Scientist: The target is the UPF0398 protein BA_1582/GBAA_1582/BAS1466, with this sequence: MKVIAVTGYKPFELGIFKNDHPGVECIKKALRRKLTAFVEGGLEWVIISGQLGVELWTAEVVFEIQVEYPDLKLAVFTPFLEQEEGWKEDNREYYEFILSQADHVDSITKRKYESPEQFKLKNQIFIEKSDALLAVYDEEKPGSPKYIVEAAKKKGEIENYHSYFILFSDLQDIIEEEQWNNAE

The starting minibinder is: MREFVRDIVRRFEELVEEFRRRGNNESSFDEFIEALREIAGGSETLFRLLVILFFKRVGRELFRKYLRRR

Colleague: All the structures and binding outcomes here are computed predictions, not laboratory measurements.

Scientist: With the starting binder as the template, what does M1H/F4Y/L49I/L53D do?

Colleague: By the model, that variant is far less likely to bind. In the template, Met1 touches target Ser100 and Phe4 touches target Glu93, while Leu49 and Leu53, in helix 3, both meet target Phe63 and Phe97. No reliable pose emerges afterward. Reshaping that nonpolar contact and adding a charge may hurt, but no change is isolated.

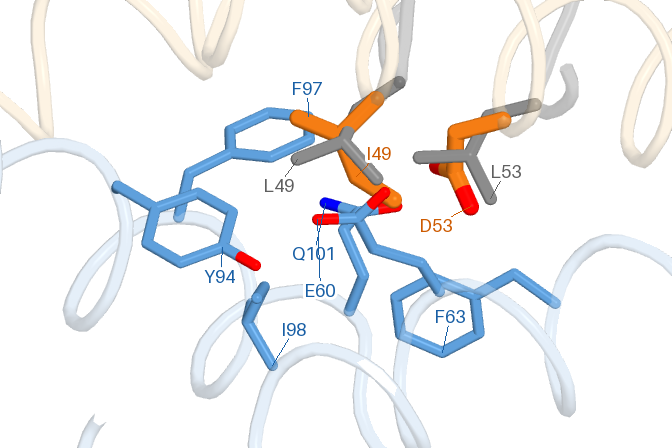
L49I/L53D, with old side chains gray, new ones orange, and target residues including Phe63 and Phe97 blue. The close-ups each come from a single predicted structure, whose polar contacts are dashed; a bond that most other predictions lack is treated as absent in the text.

Scientist: What about K56L, in helix 3?

Colleague: Predicted binding becomes far less likely. Binder Lys56 lies against target Gln66 and hydrogen-bonds to it. Leucine's side chain cannot make that bond, which may be why the model finds no convincing placement.

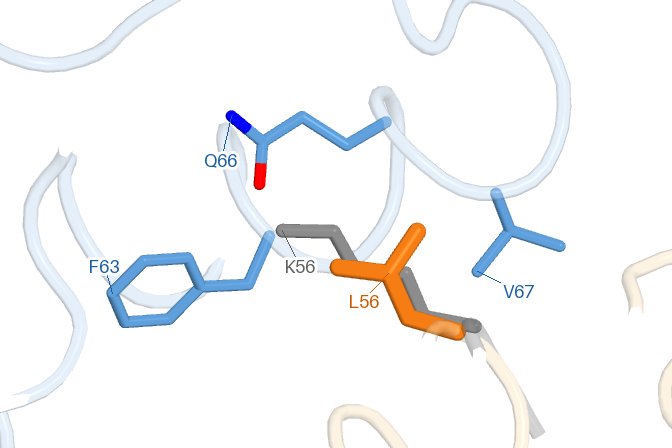
K56L beside target Phe63, Gln66 and Val67.

Scientist: And V5A/I8V/L50V/F63Y?

Colleague: It is about as likely to bind, so the template stays. Binder Ala5 keeps target Glu96 but loses Phe97, which binder Val8 and Val50 still reach. Binder Tyr63 preserves the contact with target Val67, and Arg60 gains a salt bridge to target Glu68. Smaller nonpolar residues seem tolerated in this combination.

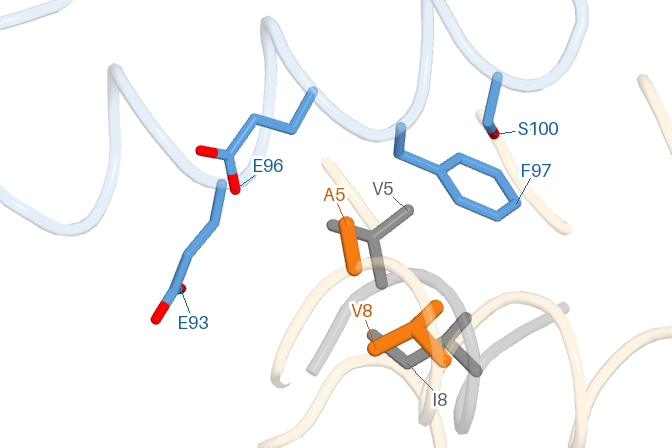
V5A/I8V near target Glu96 and Phe97.

Scientist: How does R2E fare, in the opening loop?

Colleague: The modelled likelihood hardly moves, and the change is not kept. Binder Arg2 forms a salt bridge with target Glu96 but sits near the positive target Arg92. Glutamate only grazes Glu96, so losing an attraction and a repulsion may cancel out.

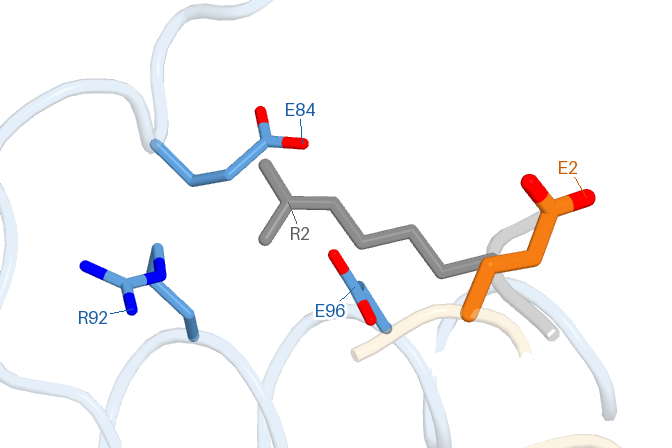
R2E with target Glu84, Arg92 and Glu96.

Scientist: What happens with R2D/L49D/I52Y/R64H?

Colleague: The model makes binding far less likely and offers no dependable pose. Binder Leu49 normally nestles among target Phe63, Tyr94, Phe97 and Ile98, next to Glu60, an unpromising setting for aspartate. Binder Ile52's packing and the salt bridges of Arg2 and Arg64 are also at stake, so the cause may be shared.

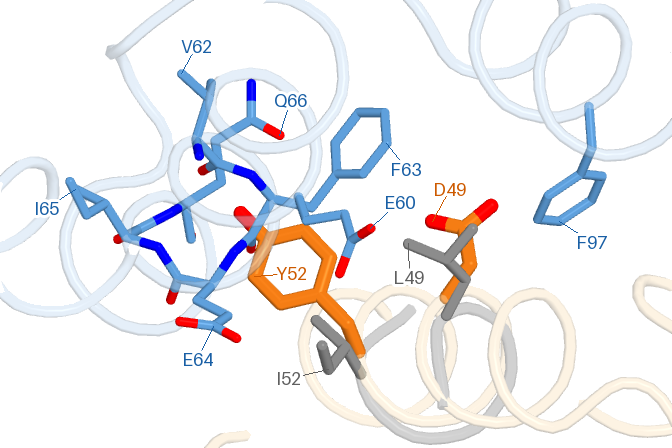
L49D/I52Y laid onto the template's pose, near target Glu60, Phe63 and Glu64.

Scientist: And F4W/V5M/L49F/R60K?

Colleague: This variant is far less likely to bind, by the model. Three side chains grow where the template already meets target Glu93, Glu96 and Phe97, and binder Arg60, against target Val67 and Glu68, is replaced. Crowding is plausible, though there is no trustworthy pose to show it.

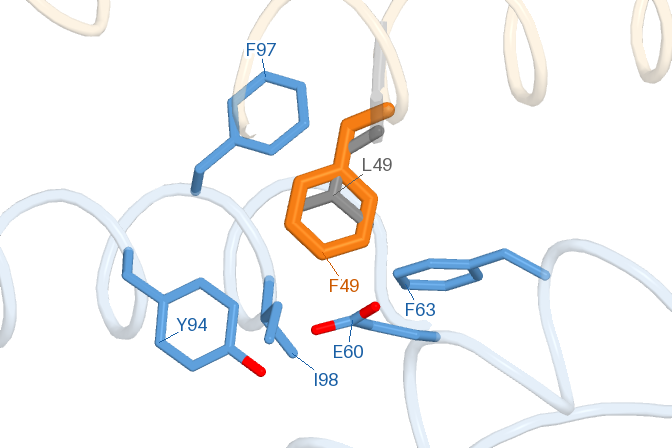
L49F among target Phe63, Tyr94, Phe97 and Ile98.

Scientist: What does K56Y give?

Colleague: A much lower predicted chance of binding, with no settled pose. Tyrosine can hydrogen-bond, yet like leucine it seems unable to replace lysine at target Gln66. Lysine's flexible reach or positive charge may be what matters.

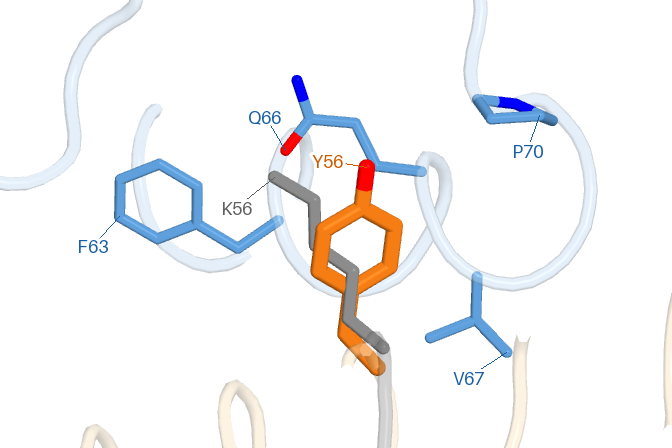
K56Y near target Gln66, Val67 and Pro70.

Scientist: How about V5Y, in helix 1?

Colleague: It is less likely to bind in the model. Binder Tyr5 keeps target Glu96 but trades Phe97 for Ser100, and binder Arg2 stops packing against Glu96. The alanine variant also loses Phe97 here without a net penalty, so tyrosine's bulk seems the better explanation.

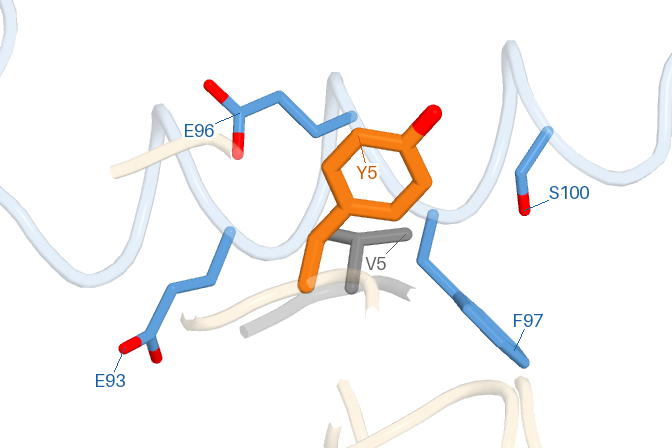
V5Y beside target Glu96, Phe97 and Ser100.

Scientist: And T45D, in helix 3?

Colleague: By the model, it is far more likely to bind, and it becomes the template. Binder Thr45 rests on target Tyr94. Aspartate keeps that contact and adds packing and a hydrogen bond with target Asn19, in a loop. A carboxylate readily accepts a bond from an amide, which probably anchors this end of the helix.

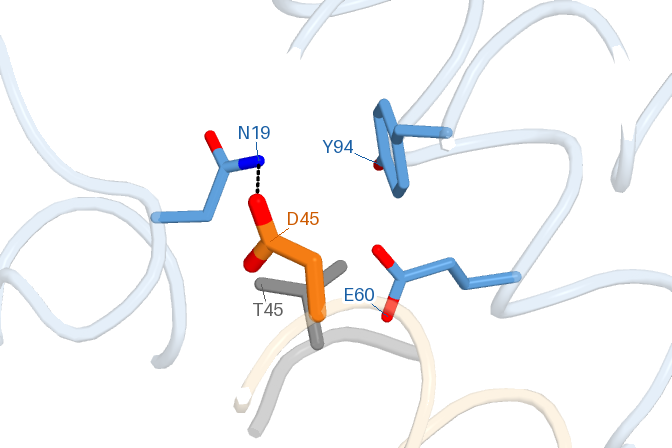
T45D with target Asn19, Glu60 and Tyr94.

Scientist: What does V5Y/V9W/L49R/I52F do on that template?

Colleague: Binding is predicted to be far less likely, and the new contacts cannot be established. Binder Val5, Val9 and Leu49 all touch target Phe97 in the template, while Ile52 meets target Phe63 and Glu64. Added rings and a buried charge could each disturb that fit.

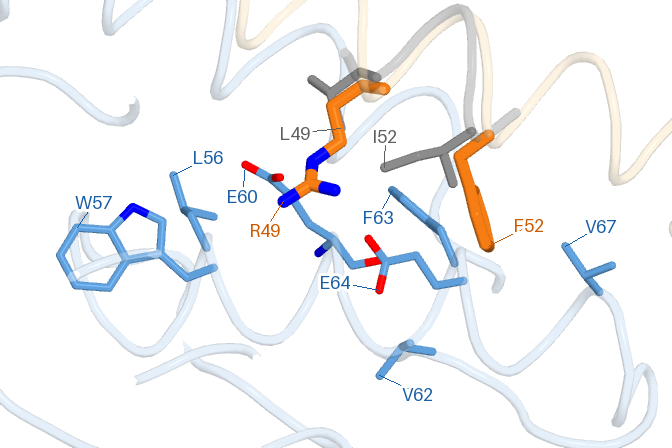
L49R/I52F laid onto the template's pose, near target Glu60, Phe63 and Glu64.

Scientist: And L49F alone?

Colleague: It leaves the binder far less likely to bind, with no reliable modelled pose. This time position 49 is isolated. Phenylalanine is still nonpolar, so the pocket formed by target Phe63, Tyr94, Phe97 and Ile98 appears to select for leucine's size and shape.

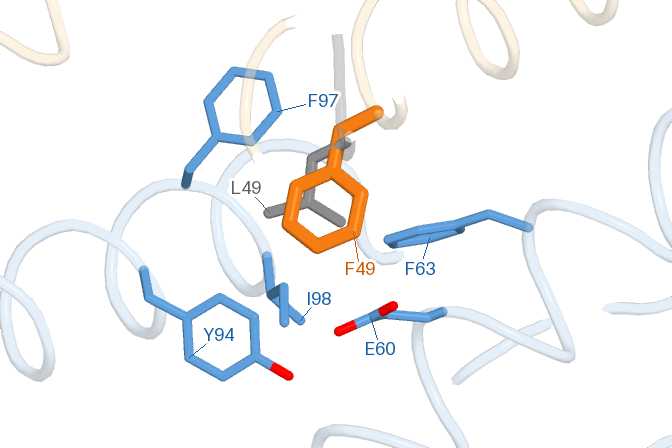
L49F with target Glu60, Phe63, Tyr94, Phe97 and Ile98.

Scientist: What about L53N, a turn along the helix?

Colleague: The model finds it more likely to bind, so it joins Asp45 in the template. Binder Asn53 keeps leucine's contacts with target Phe63 and Gln101 but gives up Phe97. Elsewhere, binder Val5 gains target Glu93 and binder Arg2 loses its salt bridge. An amide may suit the polar Gln101, but no hydrogen bond appears, and the contacts do not fully explain the gain.

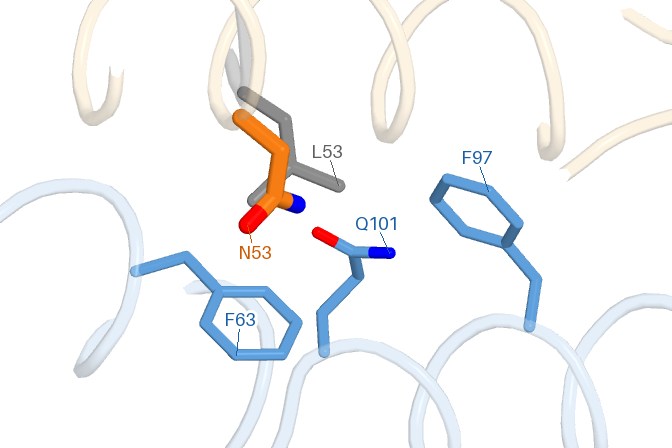
L53N beside target Phe63, Phe97 and Gln101.

Scientist: How does F63Y do alone, in the binder's helix 4?

Colleague: Predicted binding is about as likely as before, so the template stands. Either ring lies against target Val67, and the hydroxyl finds no evident partner. Binder Arg2 gains salt bridges to target Glu89 and Glu96 without a net benefit.

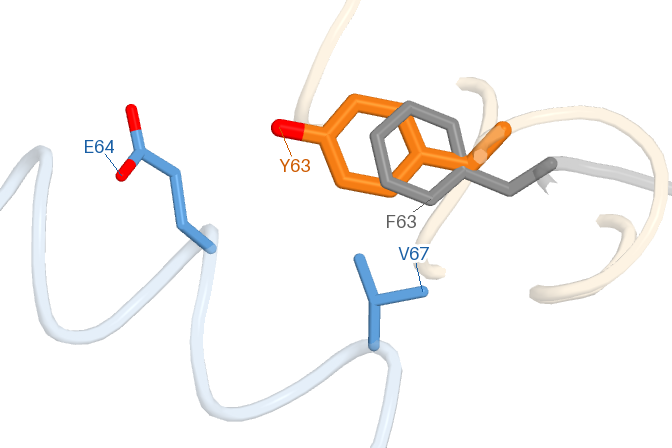
Binder F63Y near target Glu64 and Val67.

Scientist: And M1R/F12R/L49E/F63V?

Colleague: The computed chance of binding falls sharply, and no pose is convincing. Binder Met1 and Phe12 only brush the target in the template, and binder Phe63 touches target Val67. Glutamate in Leu49's nonpolar pocket, beside target Glu60, is my main suspect, though it is not isolated.

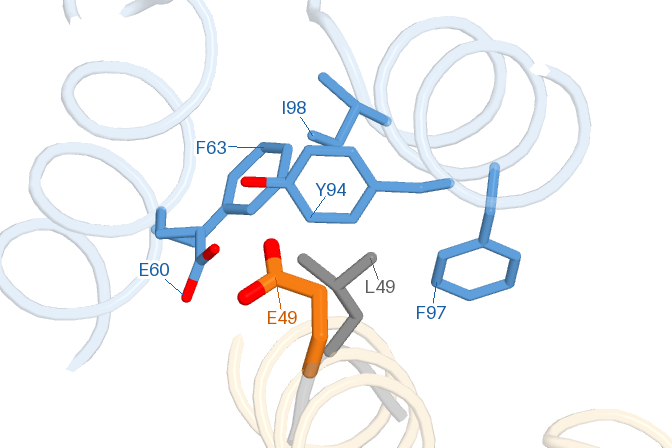
L49E laid onto the template's pose, among target Glu60, Phe63 and Phe97.

Scientist: What comes of M1H/R48N/L50I/R60V?

Colleague: That one is less likely to bind, by the model. Binder Arg48's salt bridge to target Glu60 disappears, Asn48 finds no steady partner, and binder Leu49 also loses Glu60. Binder His1 meets target Arg92, Ile50 retains target Phe97, and Val60 touches target Val67 as well as Glu68. The weakened hold on Glu60 seems the likeliest cost.

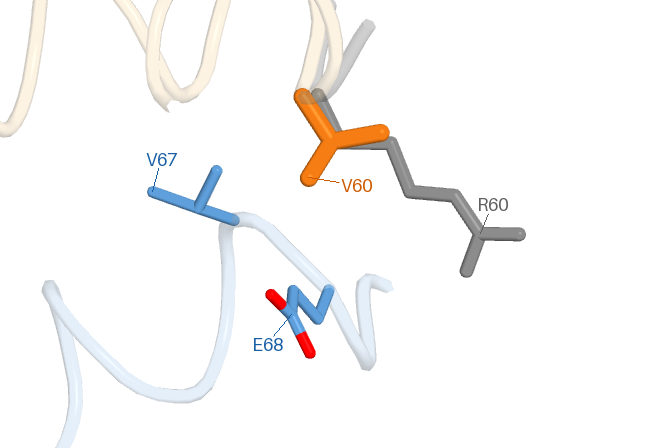
R60V beside target Val67 and Glu68.

Scientist: And F12E/D45L/R48F/N53A?

Colleague: In the prediction it is far less likely to bind. Binder Leu45 still touches target Asn19 and Tyr94, without the hydrogen bond, and Phe48 lies against target Glu60 and Glu64, without the salt bridge. Binder Ala53 only skims target Gln101, while Glu12 has no lasting contact and Val9 loses target Phe97. Together, this suggests that packing cannot replace those polar links.

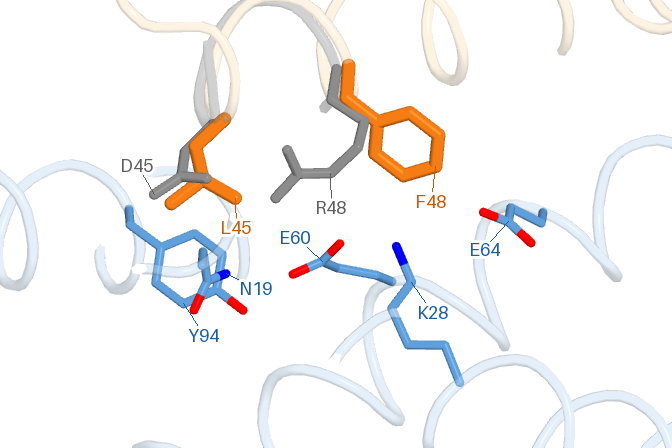
D45L/R48F with target Asn19, Glu60, Glu64 and Tyr94.

Scientist: What about R2S/I8V/R60P/F63Y?

Colleague: It is more likely to bind, by the model, and becomes the template. Binder Ser2 hydrogen-bonds to target Glu96 through both backbone and side chain, and the like-charge pairing with target Arg92 is gone. Binder Met1 now settles against Glu96 too. Binder Pro60 meets target Val67 instead of Glu68, while Val8 and Tyr63 keep their partners, target Phe97 and Val67. Serine's bonds are a plausible cause, but the credit belongs to the set.

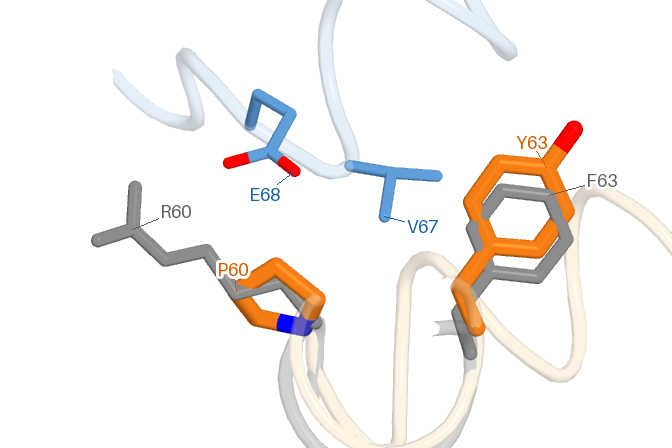
Binder R60P/F63Y near target Val67 and Glu68.

Scientist: Which design is best overall?

Colleague: The one carrying R2S/I8V/T45D/L53N/R60P/F63Y. Its interface is confidently predicted, and the model makes it far more likely to bind than the start. Its sequence is: MSEFVRDVVRRFEELVEEFRRRGNNESSFDEFIEALREIAGGSEDLFRLLVINFFKRVGPELYRKYLRRR

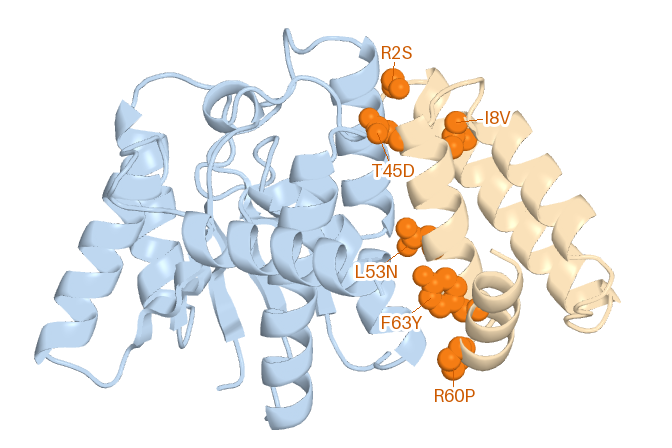
The final complex, with the target pale blue, the binder pale orange and side chains that differ from the start as orange spheres.

Scientist: So what does this target want from a binder?

Colleague: The predictions favor a closely fitted nonpolar center with polar links around it. Binder Leu49 sits among target Phe63, Tyr94, Phe97 and Ile98, and modest aliphatic side chains at binder positions 5, 8, 9, 46 and 50 surround Phe97. Binder Ile52, Pro60 and Tyr63 cover target Val67.

Around that center, single changes support binder Asp45 for target Asn19, Lys56 for target Gln66, and Asn53 beside target Gln101. Binder Arg48 for target Glu60, Ser2 for target Glu96 and Arg64 for target Glu68 have weaker support, from contacts and combined changes.

The predictions disfavor aromatic bulk at binder positions 5 and 49, and leucine or tyrosine at 56. Less directly, they argue against a charge at 49 and against trading the polar links at 45 and 48 for nonpolar contact.